User: The target is the HTH-type transcriptional regulator SarZ from Gammaproteobacteria: MKPSLELNQYFPYQFSILAQQMSEYIAKIYKKQYGLSRFEWRVLACVGQQHCSDTTKTISGKDIMQITQLDKMQVSRAIAKLQQGNYLSQETSTTDRRANTVVLTSQGELLYQEIVPLVLAQEQALLSHLSDIEQQQLIAITRKLSQKLAHEQ

The starting design is a 66-residue minibinder: MDEIEEEVYKEVFGSERFKNNMKAFKELLKEAKAKSAKANIRYYTILYLKARLRVAEVRIEELRAQ

Here is the predicted structure of the unmutated complex.
Amino acid sequence: MKPSLELNQYFPYQFSILAQQMSEYIAKIYKKQYGLSRFEWRVLACVGQQHCSDTTKTISGKDIMQITQLDKMQVSRAIAKLQQGNYLSQETSTTDRRANTVVLTSQGELLYQEIVPLVLAQEQALLSHLSDIEQQQLIAITRKLSQKLAHEQ
Amino acid sequence: MDEIEEEVYKEVFGSERFKNNMKAFKELLKEAKAKSAKANIRYYTILYLKARLRVAEVRIEELRAQ
Repeated sequence: MKPSLELNQYFPYQFSILAQQMSEYIAKIYKKQYGLSRFEWRVLACVGQQHCSDTTKTISGKDIMQITQLDKMQVSRAIAKLQQGNYLSQETSTTDRRANTVVLTSQGELLYQEIVPLVLAQEQALLSHLSDIEQQQLIAITRKLSQKLAHEQ
Repeated sequence: MDEIEEEVYKEVFGSERFKNNMKAFKELLKEAKAKSAKANIRYYTILYLKARLRVAEVRIEELRAQ
């Protein structure tokens, strides 16, 4: 009998599959009705979160890469597409395009505020398959593992 | 309350676009409640209403800047 990696019992693989399934479930909200790709939504959500928490703070392309875990090309393309739609604007840095600040336009804020309640309600519908205790445990375990992995780097 | 504010509030709470958005939100909450008796309906409803009010504020600012 040869040794093998049992994928259905290998937690990193199973968690990756679950994350993809959850992402696709949420994507139903913004893809069909609003025409946004997953990358565009992630960038819009990142900039919108910053805008709504503190309108005096700015966010750079580098910050967006770190928060969304998208690479430079993915972020650049998503920003360009959202700019073309008049949802974002960039304010220039004289030294580094990734250091340029990204801000939400009024049209971007309207779009963000229209989508956010729907994706949060969809998240609740997703999590409703779990008990309250299971939801709390899942969130805590996910945070614990993420923090440990970030610390070990 | 001035004419711009009145018109924006009519749009935000009375237009078909926003009524359809509200229907979608309510259907999603209904699904969540069917799965959990303790779904935090009040929290999500307040969040929805705050987002609606912010839409109105942005529209008012936009029209006043013209």

How does it sit?

Model: Its second and third helices lie against a helical patch. Binder Phe25 and Leu28 cover target Leu118 and Ala121, while the third helix runs past target Gln124, Leu120, Pro117 and Leu110. All structures and binding effects here are computed, not measured.

User: Binder Arg17 forms a salt bridge with target Glu114, and binder Ala24 grazes target Leu118. Would Arg17Asp+Ala24Tyr bind better or worse than the start?

Model: Worse, by prediction, with no reliable pose. Aspartate may repel the target's glutamate, though either swap could be responsible.

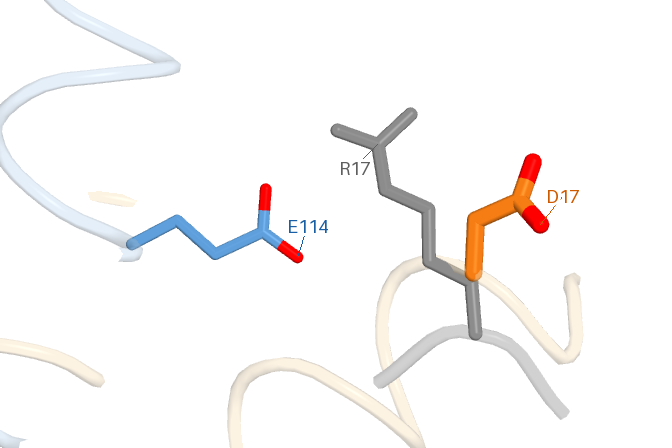
Arg17Asp overlaid on the earlier pose near target Glu114, with the old side chain gray, the new orange and target residues blue. In every panel, a dashed line is a polar contact in that particular model; only those that persist from model to model count as bonds in the text.

User: Binder Asn21 hydrogen-bonds to the target's Tyr34 and Glu114 backbone; binder Glu31 touches target Ala125. True or false: Asn21Gln+Glu31Val strengthens binding.

Model: False; predicted binding weakens, and the placement is uncertain. The longer glutamine may overshoot asparagine's hydrogen-bond partners.

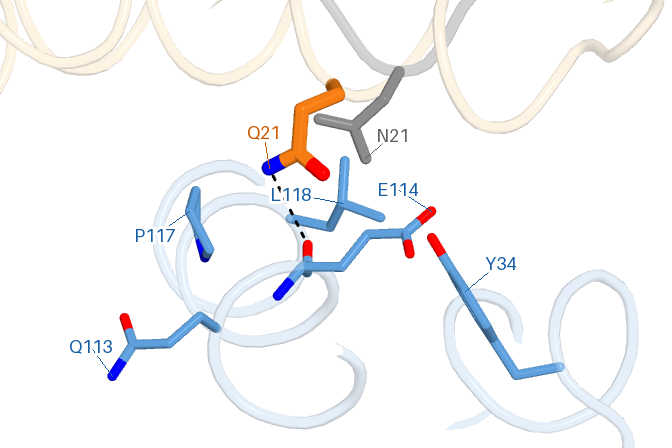
Asn21Gln among target Tyr34, Glu114 and Leu118.

User: Binder Leu47 and Val55 rest on target Leu120 and Leu110, respectively. Does Leu47Arg+Val55Leu lose affinity?

Model: Yes, predicted affinity falls. Added charge or bulk might disturb these nonpolar contacts, but no dependable structure shows it.

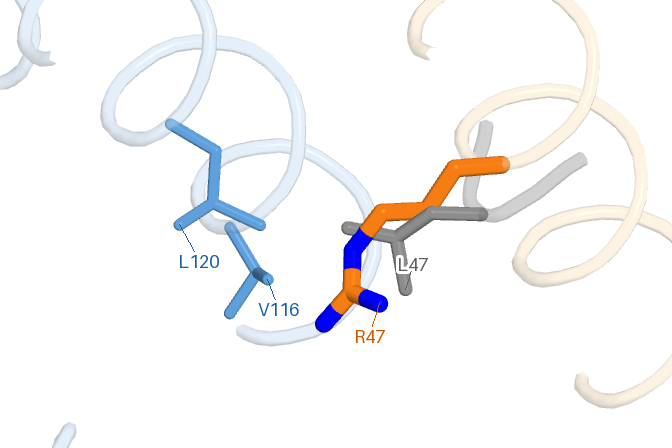
Leu47Arg beside target Val116 and Leu120.

User: Binder Glu31 meets target Ala125, and binder Glu62 skims target Ser106 and Gln107. Would Glu31Lys+Glu62Val bind better or worse?

Model: Worse, as modelled. The mutant has no settled position, and those modest contacts don't explain the loss.

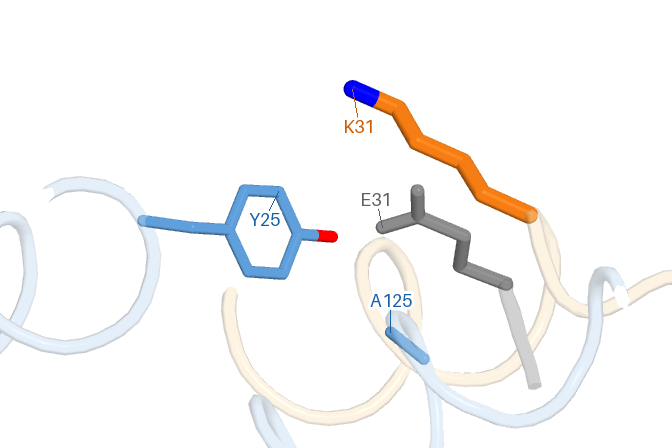
Glu31Lys near target Tyr25 and Ala125.

User: Binder Tyr44 contacts target Leu120 and hydrogen-bonds to target Gln124; binder Tyr48 covers target Pro117. True or false: Tyr44Trp+Tyr48Ser strengthens binding.

Model: False; computed binding gets weaker, with no clear docking. Tryptophan lacks tyrosine's hydroxyl and serine lacks its ring, so both contacts may suffer.

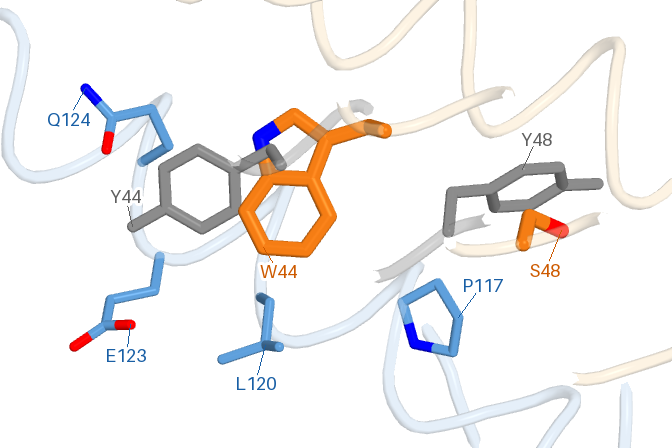
Tyr44Trp+Tyr48Ser with target Pro117, Leu120 and Gln124.

User: Arg17Gln+Leu47Ile changes the binder residues meeting target Glu114 and Leu120. Do we lose affinity?

Model: Yes, it is expected to fall, and the pose is unresolved. Neutral glutamine cannot keep the salt bridge, which may contribute.

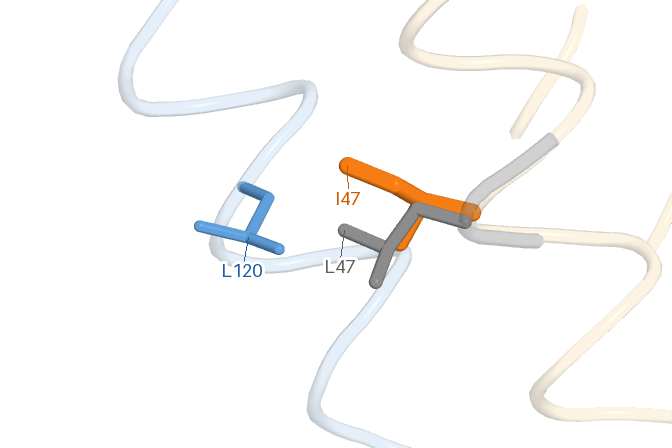
Leu47Ile beside target Leu120.

User: Asn21Arg+Ala39Asp replaces the binder's hydrogen-bond partner for target Tyr34 and Glu114, plus an alanine brushing target Gln124. Better or worse?

Model: Worse in the prediction, without a trustworthy pose. Arginine may be too long for the space asparagine occupies.

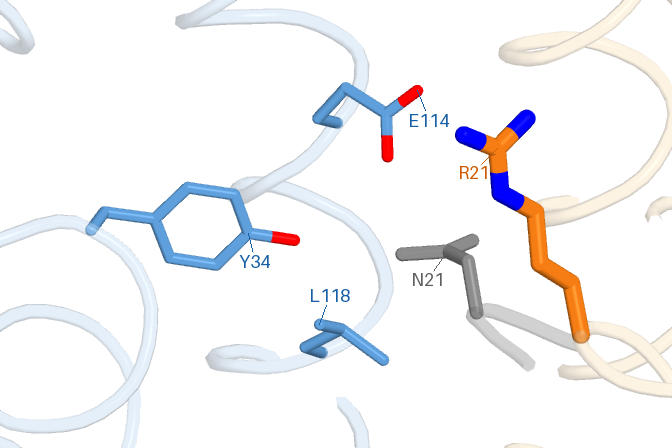
Asn21Arg among target Tyr34, Glu114 and Leu118.

User: Binder Ser36 just reaches target Ser128 and Asp132; binder Arg59 lies against target Leu110. True or false: Ser36Val+Arg59Glu strengthens binding.

Model: False; modelled binding weakens. The geometry is too uncertain to supply a reason, and the start remains the current lead.

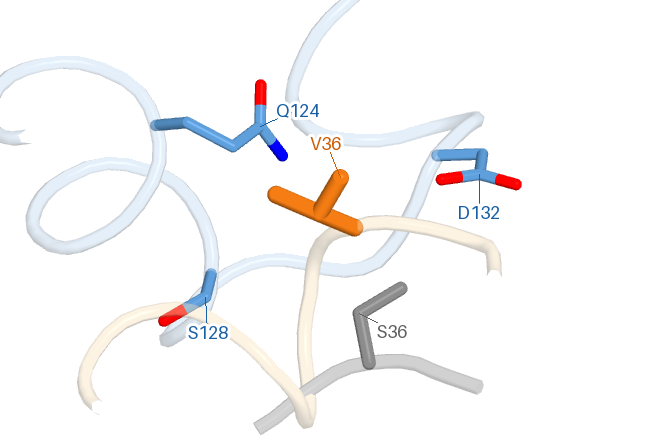
Ser36Val overlaid on the earlier pose near target Gln124, Ser128 and Asp132.

User: Binder Phe25 sits on target Pro117, Leu118 and Ala121, and binder Lys35 on target Ser128 and His129. Does Phe25Trp+Lys35Tyr cost affinity?

Model: No, predicted affinity rises greatly, making this the current lead. Binder Trp25 covers the same three residues, while binder Tyr35 has no lasting contact.

The pose shifts. Binder Arg17 leaves target Glu114 to lie on target Tyr34 and hydrogen-bond to the backbone of target Gln33, a residue binder Asn21 now touches. Binder Leu28 and Ala32 lose target Leu118 and Gln124, respectively. The broader ring may suit this nonpolar patch, but neither swap is isolated.

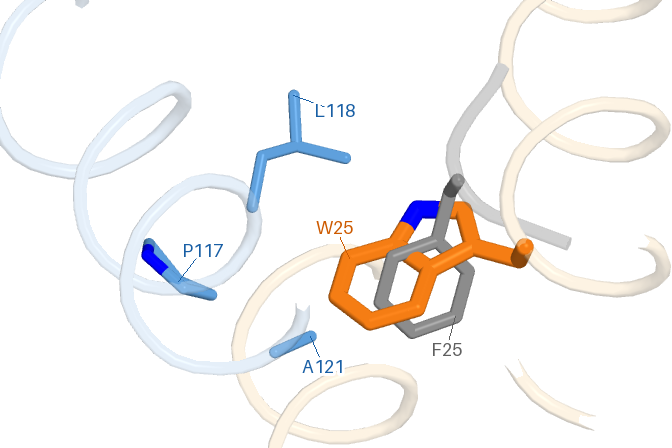
Phe25Trp against target Pro117, Leu118 and Ala121, with the old binder overlaid on the new pose.

User: Binder Ala24 now grazes target Ile29, and binder Leu47 rests on target Pro117. Would Ala24Phe+Leu47Met bind better or worse than the current lead?

Model: Far worse, by prediction. No convincing pose emerges, so contacts cannot tell us why.

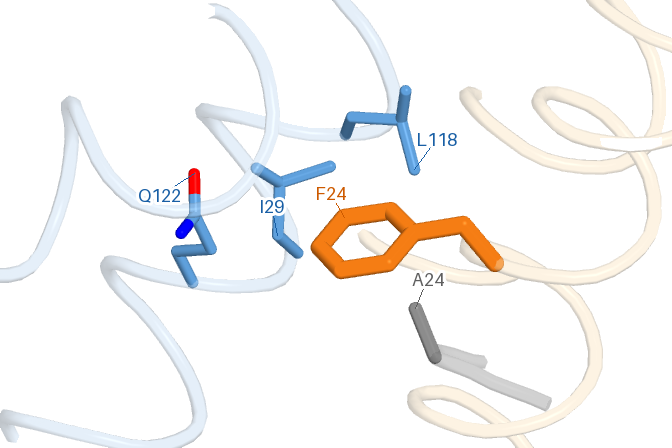
Ala24Phe overlaid on the earlier pose near target Ile29, Leu118 and Gln122.

User: Binder Glu3 has no stable target contact, and binder Ala24 skims target Ile29. True or false: Glu3Arg+Ala24Phe strengthens binding.

Model: False; computed binding is much weaker, and the placement unclear. The added ring, the charge reversal in the first helix, or their combination could be responsible.

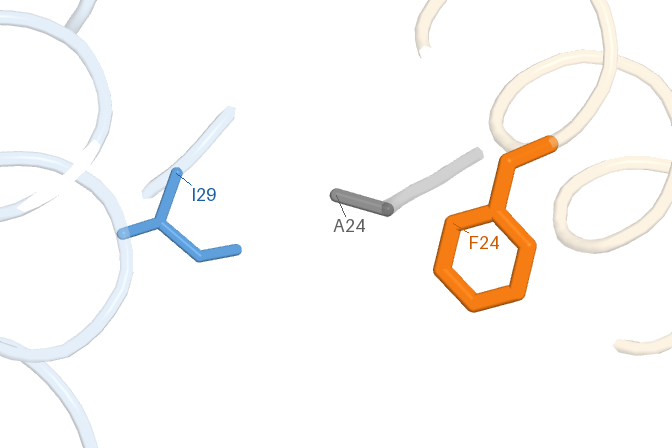
Ala24Phe overlaid on the earlier pose beside target Ile29.

User: Binder Leu28 contacts target Ala121 and Gln122, and binder Leu47 target Pro117. With Leu28Arg+Leu47Val, do we lose affinity?

Model: Yes, predicted affinity falls sharply, leaving no reliable arrangement. Burying arginine's charge in the middle of the interface is a plausible cost.

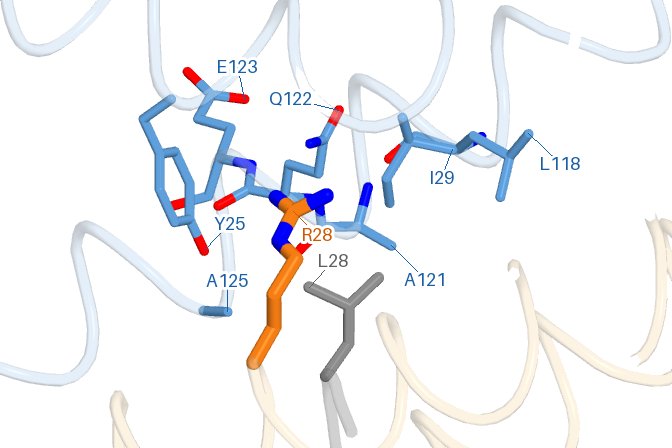
Leu28Arg overlaid on the earlier pose near target Ile29, Ala121 and Gln122.

User: Glu3Arg+Trp25Phe changes that noncontacting binder glutamate and the ring on target Pro117, Leu118 and Ala121. Better or worse?

Model: Far worse, as modelled, with no definite pose. That fits an important role for tryptophan, although Glu3Arg clouds the comparison, having now appeared in two large losses.

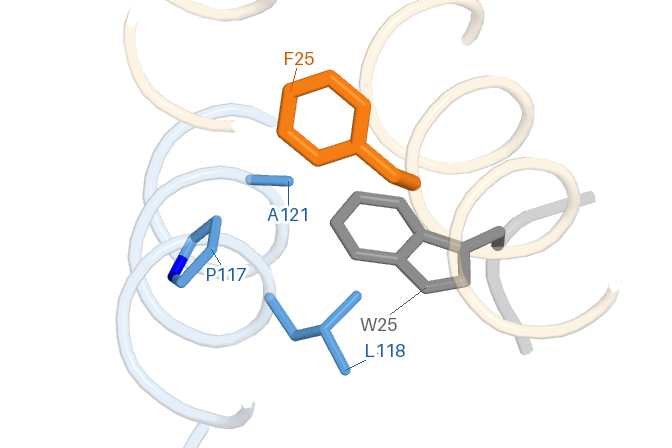
Trp25Phe against target Pro117, Leu118 and Ala121.

User: Binder Ala24 and Ala34 lightly touch target Ile29 and Ser128, respectively. True or false: Ala24Phe+Ala34Ser strengthens binding.

Model: True, predicted binding improves, and this becomes the current lead. Binder Phe24 nestles against target Ile29, Leu118 and Gln122, while Ser34, in the binder's loop, still only brushes target Ser128. Binder Tyr48 gains target Pro117 and Leu118, and binder Asn21 loses target Gln33.

The ring plausibly fills spare room. Yet the same swap fares badly with other partners, a difference the contacts don't explain.

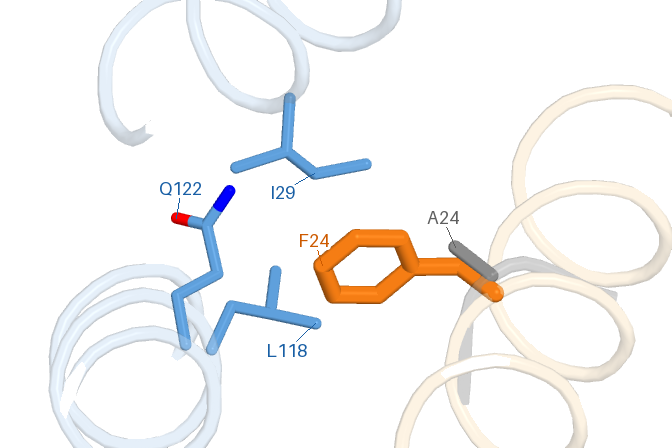
Ala24Phe among target Ile29, Leu118 and Gln122.

User: Binder Tyr44 now spans target Pro117, Leu120, Ala121 and Gln124; binder Leu47 touches that proline too. Does Tyr44Ser+Leu47Ile lose affinity?

Model: Yes, computed affinity falls. Both new residues reach only target Pro117, and binder Tyr48 loses target Leu118. Serine is probably too small to cover this surface.

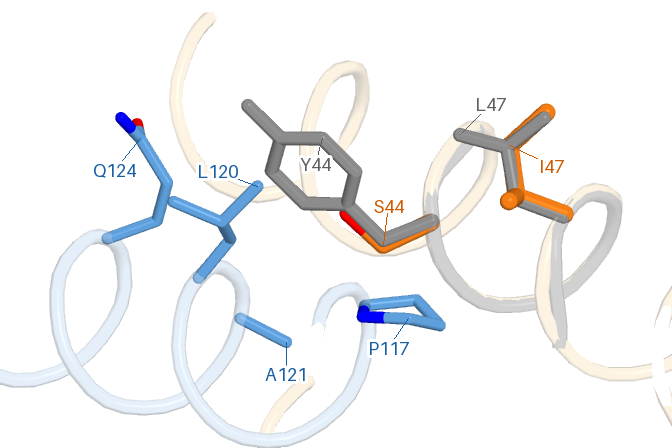
Tyr44Ser+Leu47Ile with target Pro117, Leu120, Ala121 and Gln124.

User: Binder Asn20 grazes target Gln33, and binder Leu47 meets target Pro117. Would Asn20His+Leu47Lys bind better or worse?

Model: Neither; the prediction is about the same, so the current lead stays. Histidine settles against target Gln33, and lysine keeps the proline contact, perhaps through the nonpolar stretch of its side chain.

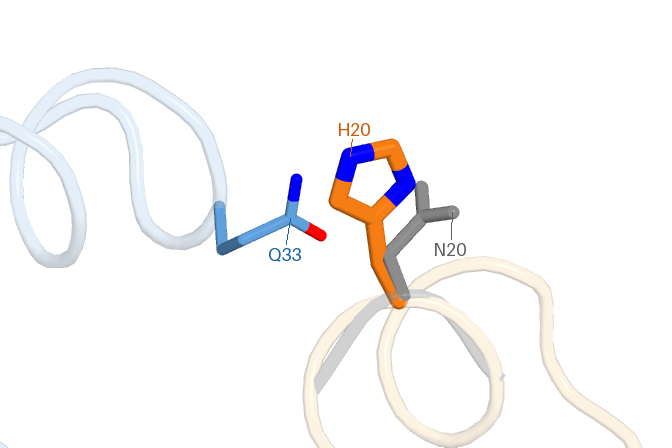
Asn20His beside target Gln33.

User: Binder Phe24 contacts target Ile29, Leu118 and Gln122; binder Ala37 skims target Gln124 and Ser128. True or false: Phe24Ala+Ala37Ser strengthens binding.

Model: False; modelled binding weakens. Binder Ala24 scarcely reaches target Ile29, while binder Ser37 keeps the same faint contacts. This suggests the ring's packing helps in the current lead.

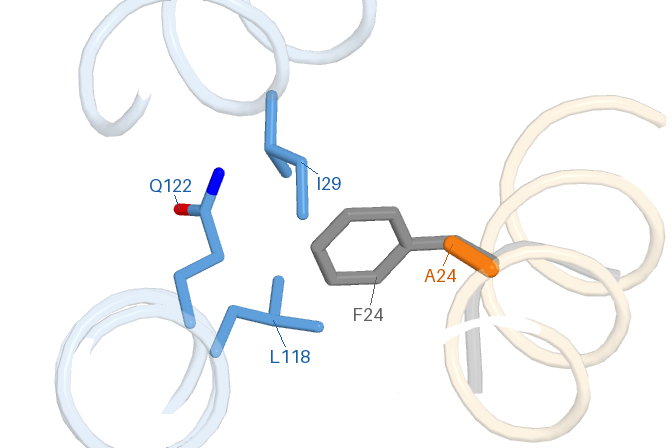
Phe24Ala among target Ile29, Leu118 and Gln122.

User: Binder Asn40 hydrogen-bonds to target Gln124, and binder Tyr44 covers target Pro117, Leu120, Ala121 and Gln124. Does Asn40Val+Tyr44Ile cost affinity?

Model: Yes, predicted affinity drops steeply. Valine touches target Gln124 without the hydrogen bond, isoleucine keeps all of tyrosine's partners except that glutamine, and binder Glu31 loses its packing against target Ala125. A looser hold on the glutamine may explain the drop.

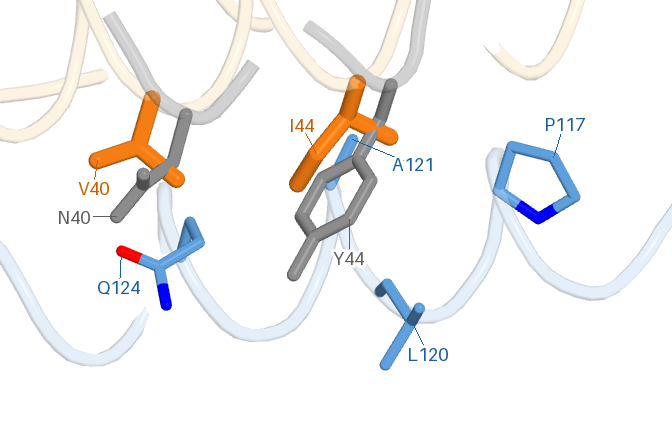
Asn40Val+Tyr44Ile with target Pro117, Leu120, Ala121 and Gln124.

User: Which design is best overall?

Model: The one carrying Ala24Phe+Phe25Trp+Ala34Ser+Lys35Tyr, which has a confidently modelled interface and is predicted to bind far better than the start: MDEIEEEVYKEVFGSERFKNNMKFWKELLKEAKSYSAKANIRYYTILYLKARLRVAEVRIEELRAQ

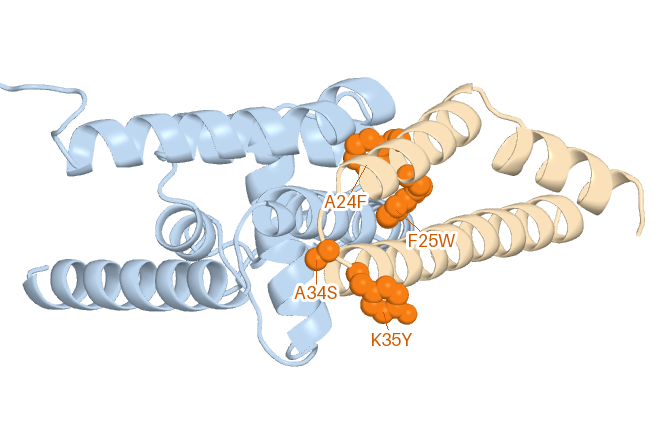
The final complex, with the target pale blue, the binder pale orange and side chains that differ from the start as orange spheres.

User: What does this target want from a binder?

Model: The predictions favor large nonpolar side chains at the center. Binder Phe24, Trp25 and Leu28 together cover target Ile29, Pro117, Leu118, Ala121 and Gln122. From the third helix, binder Ile41, Tyr44 and Tyr48 extend that cover, and binder Val55 and Val58 rest on target Leu110.

Around the rim, they favor polar partners. Binder Arg17, Asn21, Glu31 and Asn40 hydrogen-bond to the target's Gln33 backbone, Tyr34, Tyr25 and Gln124, respectively, and binder Arg52 forms a salt bridge with target Glu114.

They argue against shrinking the rings at binder positions 24, 25, 44 and 48, placing arginine at 28, lengthening 21, or removing the hydrogen bond at 40. Because every mutant pairs two swaps, each of these preferences remains an inference.